# Side chains at the interface of a minibinder and a DUF2867 domain protein

The target is a DUF2867 domain-containing protein from Alteromonadales.

Target sequence: MNGIPTKSSVYQYVHDASFADGFSSLTGYENQSALDMYLSLIQETPVWINMLMSLRNKVVSKFGLKDLGHLAEIEPSKLSSDYKIGDRVGIFILSANEHNEIILEDSDKHLNVKISFYIEPNGKTATVYLNTVVHVKNTLGKVYMFFVGPVHKIIVPSILKKLPRP

Starting binder sequence: DEEIEEEIKETKENIDLLKEAYKKQQEYVEIFKEEGKKLIESGKISPEEKEELKAAVKNLEELFEGEEEVFEEIYKELEEELEEAKKKKQ

Every structure and every change in binding described here is computed; nothing has been measured in a laboratory.

## Around target W48 and the neighboring lysines

Trial 1 makes one substitution in the starting binder, E52→H. Predicted binding is essentially unchanged, so the parent sequence stays as it is. Binder E52 lies on helix 2, where it rests against target W48 and forms a salt bridge with target K162. H52 gives up both contacts and lies against target K161 instead. Meanwhile binder E49, also on helix 2, picks up a salt bridge with K162. That replacement charge pair may be why the exchange costs so little.

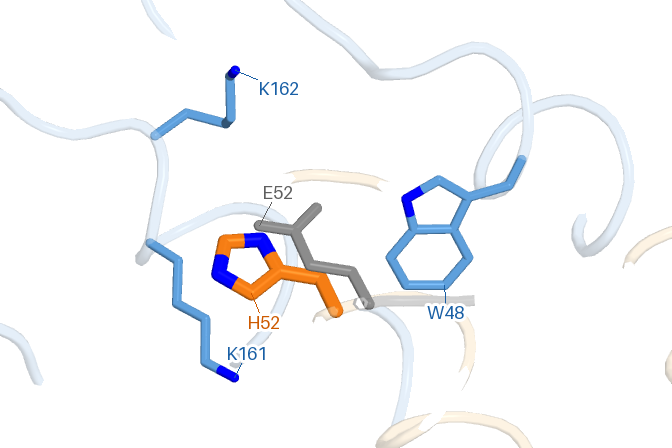
Binder E52→H beside target W48, K161 and K162, with the old side chain in gray, the new one in orange and the target's residues in blue. Only one of the repeated predictions is pictured each time, with dashes for its possible hydrogen bonds; only those that persist from model to model count as bonds in the text.

Trial 2 combines G36→R + N59→L + F64→M. Predicted binding is reduced, and none of the three is kept. In the parent sequence, G36 at the end of helix 1 makes only slight contact with target M51, and N59 on helix 2 is similarly marginal against target I154. F64, also on helix 2, has a fuller role, with its ring against target P150. The model gives no reliable placement for the variant, so its new contacts can't be read. Methionine lacks the aromatic ring of phenylalanine, which may matter at P150, but the trial can't separate the three substitutions.

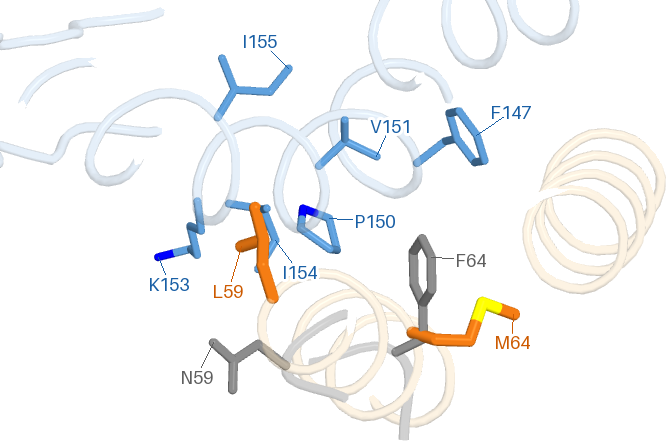
Binder N59→L and F64→M, with the variant laid onto the earlier design's pose, near target F147, P150, V151, K153, I154 and I155.

Trial 3 tests K24→E + I31→E, both on helix 1. Predicted binding is improved, and both substitutions enter the parent sequence. K24 lies against target V59 with its positive charge close to that of target K62. E24 keeps the V59 contact and forms a salt bridge with K62. I31 touches target L55; E31 still does, and adds a salt bridge with target K58. The likely reason is charge: this edge of the target is positive, and the new side chains are negative. How much each one contributes is not resolved.

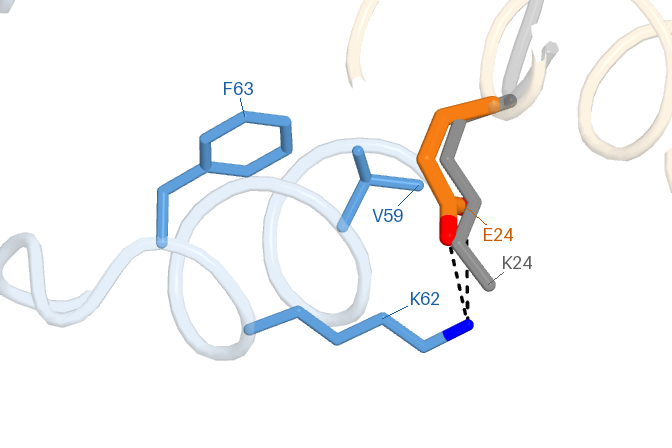
Binder K24→E beside target V59, K62 and F63.

## Helix 2 against P150, helix 1 against F146

Trial 4 brings together G36→I + A56→V + F64→M. Predicted binding is strongly reduced, and the parent sequence is retained. A56 is a small helix 2 residue resting against target W48, while G36 and F64 have the roles described in trial 2. Once again there is no dependable model of the variant's interface. F64→M appears in both this trial and trial 2, which puts it under suspicion, but neither trial tests it alone. The extra bulk of V56 beside W48 is another possible cause.

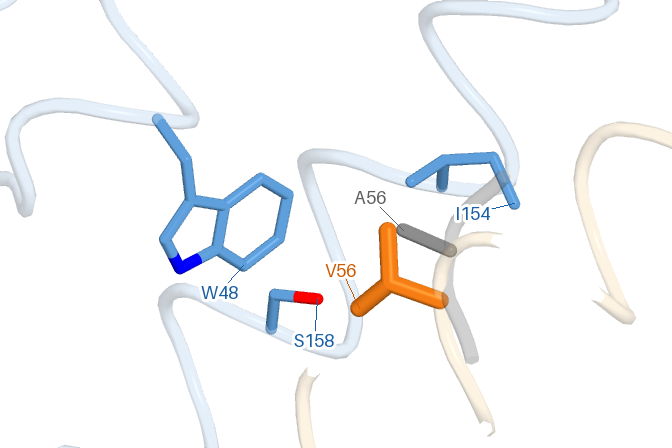
Binder A56→V near target W48, I154 and S158.

Trial 5 is a single substitution, A21→P. Predicted binding is reduced, and alanine stays. A21 sits within helix 1, touching target F63 and F146. Because this substitution stands alone, the loss belongs to it. Proline is a well-known helix breaker, so the probable harm is to the helix that presents the neighboring contacts, although the variant's pose is too uncertain to show this.

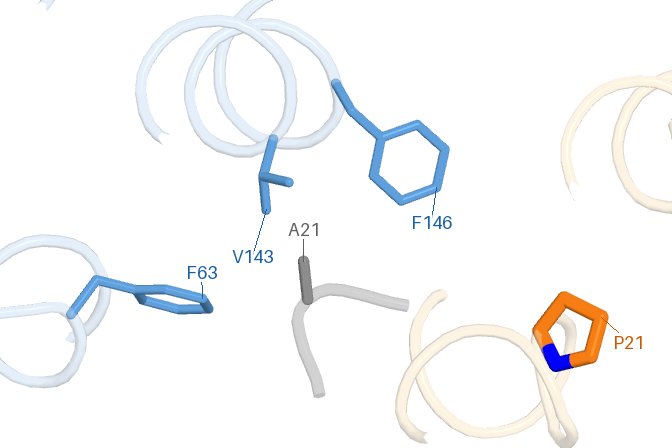
Binder A21→P, with the variant laid onto the earlier design's pose, near target F63, V143 and F146.

Trial 6 changes three leucines at once: L39→Y + L53→F + L60→H. Predicted binding is reduced, and all three leucines remain. L39 on helix 1 lies against target V47 and W48, and L53 on helix 2 also meets W48. L60, farther along helix 2, covers target P150, V151 and I154. No trustworthy arrangement emerges for the variant. Histidine is more polar than leucine and looks poorly suited to the hydrophobic surface facing position 60, but the two aromatic substitutions could equally be involved.

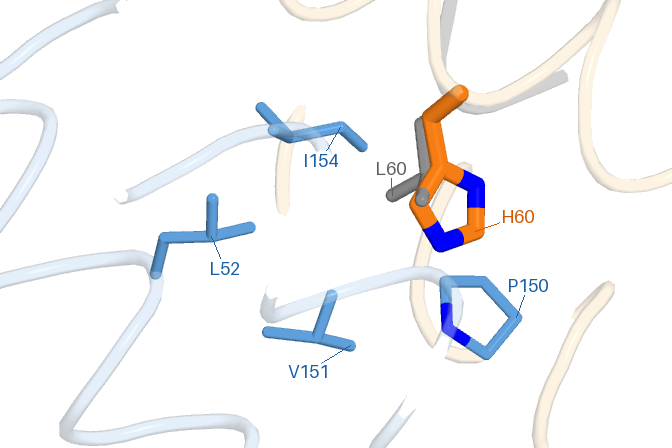
Binder L60→H facing target L52, P150, V151 and I154.

## From F146 to M51 and T139

Trial 7 is E67→Q, on helix 2. Predicted binding is improved, and Q67 joins the parent sequence. E67 lies against target F146 and P150. Q67 holds both contacts, and its side chain adds a hydrogen bond to the backbone of F146. The two side chains are nearly the same size, so the gain probably comes from replacing a charge with a neutral polar group that can form this bond beside hydrophobic residues.

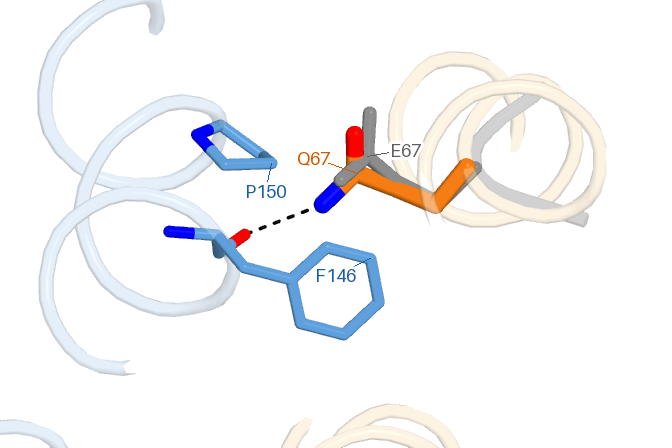
Binder E67→Q beside target F146 and P150.

Trial 8 pairs E35→L + I45→V. Predicted binding is reduced, and the parent sequence carries on without either. E35 on helix 1 touches target M51, and so does L35. I45 lies in the loop between the helices and has no steady contact with the target, before or after. The one other shift is that binder E24 loses its contact with target F63. Leucine against methionine looks reasonable on paper, and these contacts don't fully explain the drop.

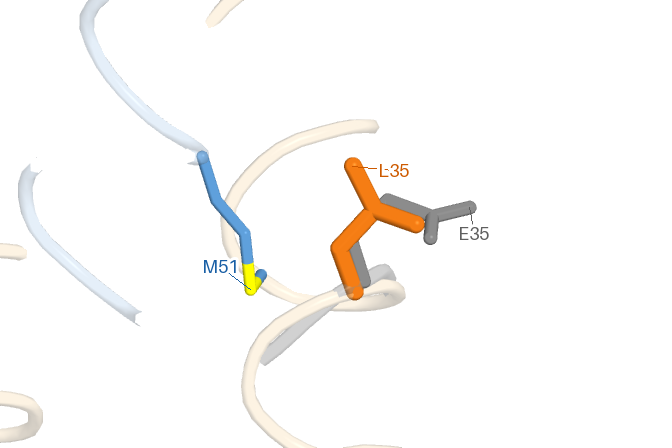
Binder E35→L beside target M51.

Trial 9 replaces one polar residue near the start of helix 1: N14→L. Predicted binding is reduced, and asparagine stays. N14 touches target T139; L14 keeps that contact and adds target L140. The variant therefore gains a contact and still does worse, which the contacts leave unexplained. It is a useful caution against judging a substitution by how much it touches.

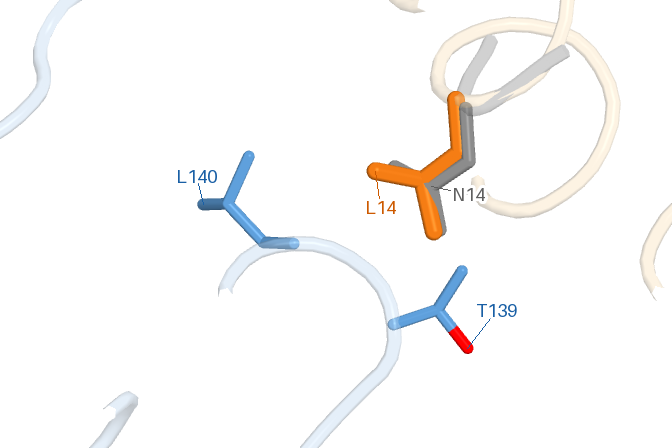
Binder N14→L beside target T139 and L140.

## Hydrophobic contacts from M51 to I154

Trial 10 is F32→W, on helix 1. Predicted binding is strongly reduced, and phenylalanine is kept. F32 is surrounded by target W48, M51, L52 and L55, a thoroughly hydrophobic setting. Tryptophan is also aromatic and hydrophobic, so greasiness alone can't be the issue. Its larger size is the more likely problem, though the variant has no reliable pose in which to check the fit.

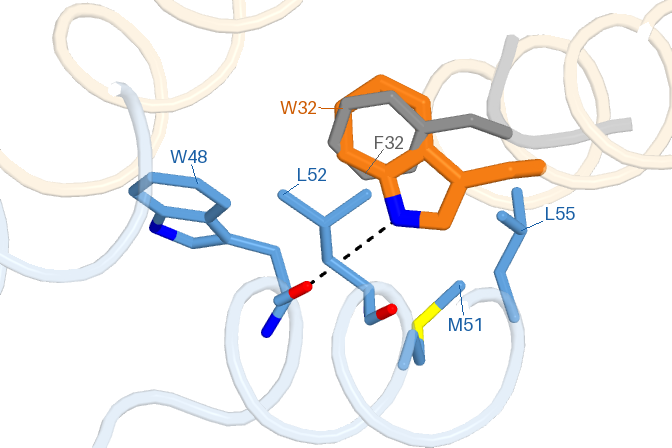
Binder F32→W among target W48, M51, L52 and L55.

Trial 11 joins two helix 2 substitutions, L63→A + E77→H. Predicted binding is strongly reduced, and the parent sequence doesn't change. L63 covers target P150, K153 and I154, whereas the smaller A63 reaches only P150. E77 forms a salt bridge with target K142, whereas H77 hardly meets it. Lost hydrophobic contact and a lost charge pair are both plausible reasons for the predicted drop, and the trial can't say which counts for more.

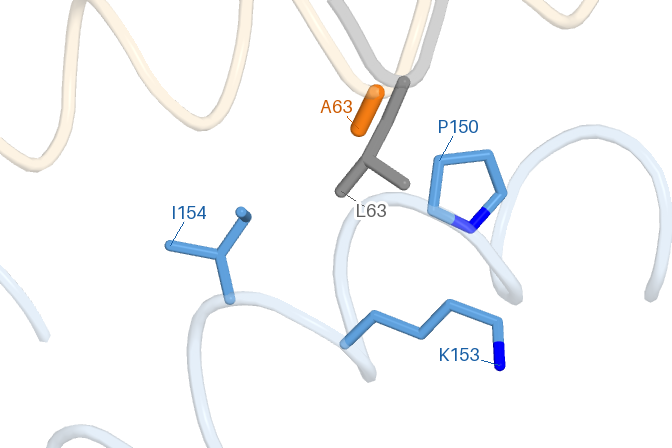
Binder L63→A facing target P150, K153 and I154.

Trial 12 removes a single hydroxyl group from helix 1: Y28→F. Predicted binding is improved, and F28 is carried forward. The side chain of Y28 makes a hydrogen bond to the backbone of target L52 while lying against L52, L55, R56, F147 and V151. F28 loses that bond, keeps all of those contacts and adds target V59. Nearby, binder E35 gains contact with target L55. A plausible reading is that a fully nonpolar ring suits this mostly hydrophobic surface better, even at the price of a hydrogen bond.

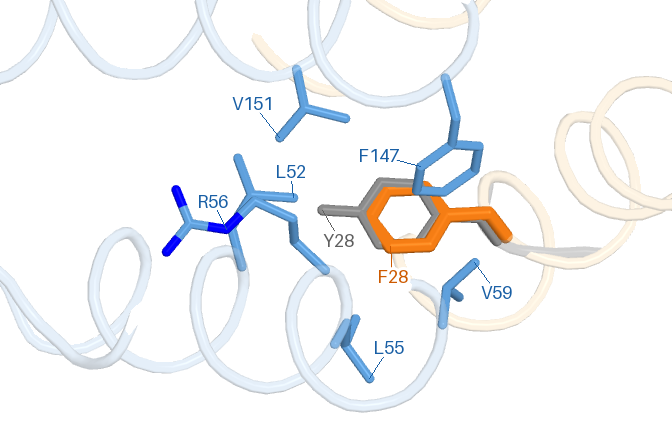
Binder Y28→F among target L52, L55, R56, V59, F147 and V151.

## Between F63 and F146, and back to W48

Trial 13 combines A21→F + L53→H + V70→T. Predicted binding is improved, and all three enter the parent sequence. Position 21, where proline did poorly, shows the largest change in contacts. A21 touches only target F63 and F146, while F21 reaches V59, F63, L65, V143, F146 and F147. H53 still rests against target W48, and T70 still meets target F146.

The surroundings adjust too. Binder L17 gains target V143, E49 gains W48, and N14 moves from T139 to L140. Q25 loses its contact with F147 and its side chain's hydrogen bond to the backbone of F146. The broad hydrophobic contact of F21 is the most visible candidate for the gain, but the three substitutions arrive together and the credit can't be divided.

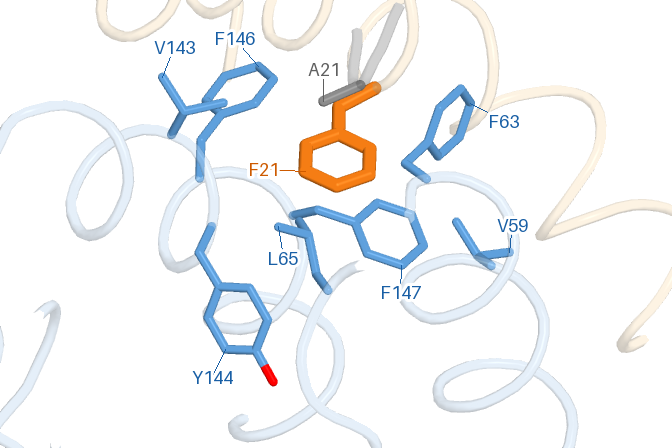
Binder A21→F among target V59, F63, L65, V143, Y144, F146 and F147.

Trial 14 returns to position 52 with E52→D. Predicted binding is essentially unchanged, and glutamate stays. D52 keeps its contact with target W48 but forms its salt bridge with K161 rather than K162. The negative charge is preserved and simply finds the neighboring lysine, which fits the flat result.

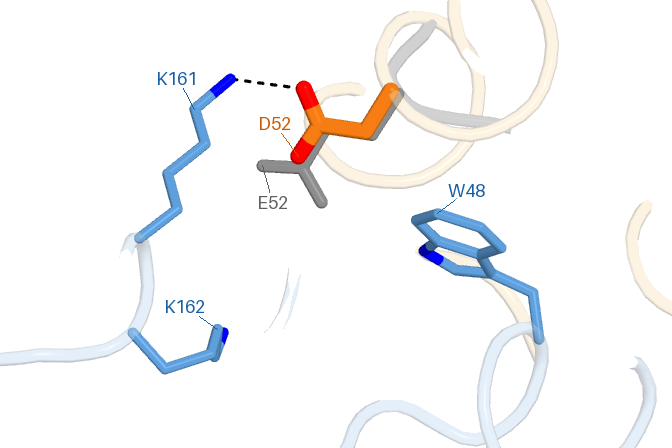
Binder E52→D near target W48, K161 and K162.

Trial 15 pairs E35→G + Q67→W. Predicted binding is strongly reduced, and neither is kept. G35 has no side chain to lay against target L55 and only grazes M51. W67 still touches F146 and now reaches F147, but it loses P150 and the hydrogen bond to the backbone of F146. Binder L18 and F21 also lose their contacts with F146. The bulk of tryptophan may be disturbing its neighbors, though the loss at position 35 could contribute.

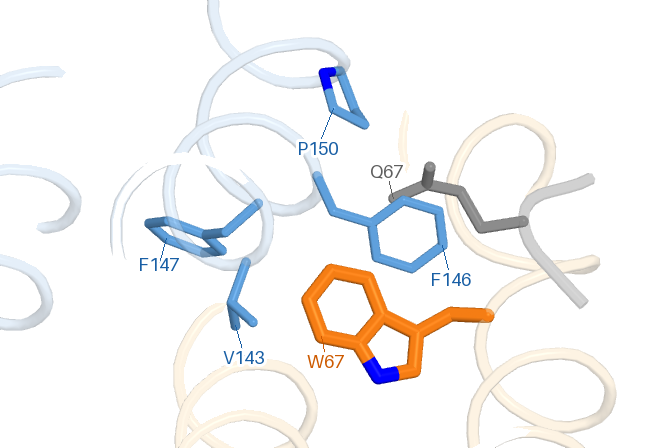
Binder Q67→W near target V143, F146, F147 and P150.

Trial 16 shortens another acidic side chain on helix 2: E49→D. Predicted binding is essentially unchanged, and the parent sequence stands. D49 keeps the contact with target W48 and gains a salt bridge with K162. Binder E52 already pairs with that lysine, so a second negative charge there may add little.

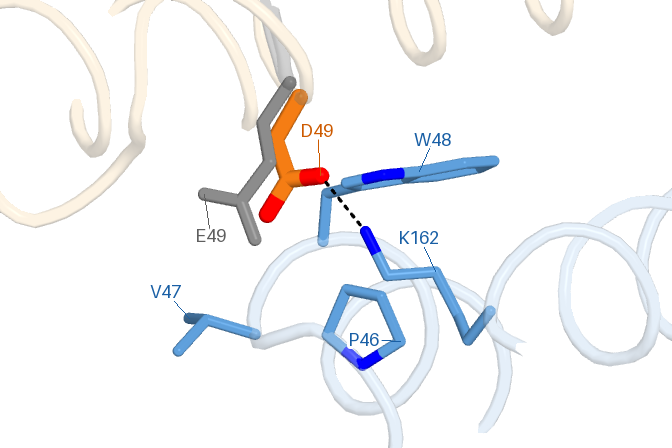
Binder E49→D near target P46, V47, W48 and K162.

## The start of helix 1

Trial 17 reverses a charge with E6→K. Predicted binding is essentially unchanged, and glutamate remains. Neither side chain has a steady contact with the target, which fits the lack of effect.

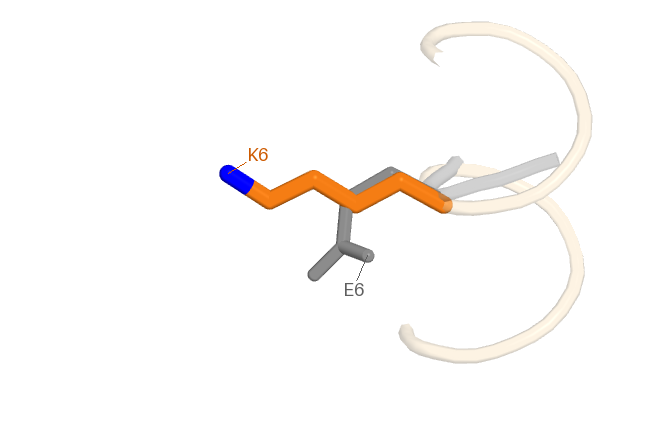
Binder E6→K, with no target residue close enough to be drawn.

## The complete interface

The best design overall is the parent sequence formed in trial 13. It carries K24→E, I31→E, E67→Q, Y28→F, A21→F, L53→H and V70→T, and its predicted binding is far better than that of the starting binder.

Final binder sequence: DEEIEEEIKETKENIDLLKEFYKEQQEFVEEFKEEGKKLIESGKISPEEKEEHKAAVKNLEELFEGQEETFEEIYKELEEELEEAKKKKQ

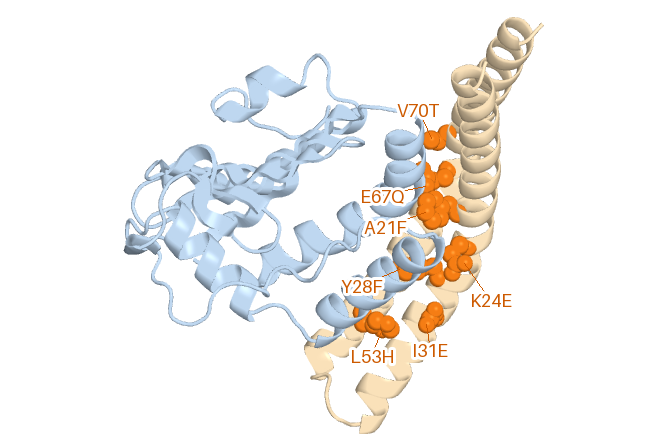
The whole final complex, with the target in pale blue, the binder in pale orange and the side chains that differ from the start as orange spheres.

## What this target wants from a binder

The predictions favor a hydrophobic core flanked by negative charge. On helix 1, phenylalanine suits positions 28 and 32, facing the target surface from W48 to V151. Phenylalanine at 21 also looks favorable, though it was tested only in company. On helix 2, leucines at 60 and 63 and phenylalanine at 64 cover the region around P150 and I154; replacing them coincides with predicted losses, always within combinations.

Near target K58 and K62, the predictions favor glutamate at positions 31 and 24. Glutamate at 77, facing K142, seems worth keeping. The exact side chain matters less at 49 and 52, where the substitutions tried leave predicted binding about level. Position 67 favors glutamine, which is neutral and able to hydrogen bond with the backbone of F146.

The predictions advise against proline at 21, tryptophan at 32 and leucine at 14. They also give reason for caution about tryptophan at 67 and about replacing glutamate 35 or glycine 36, although those were never tested alone. More contact is not always better: size, charge and polarity have to suit the target residues each side chain meets.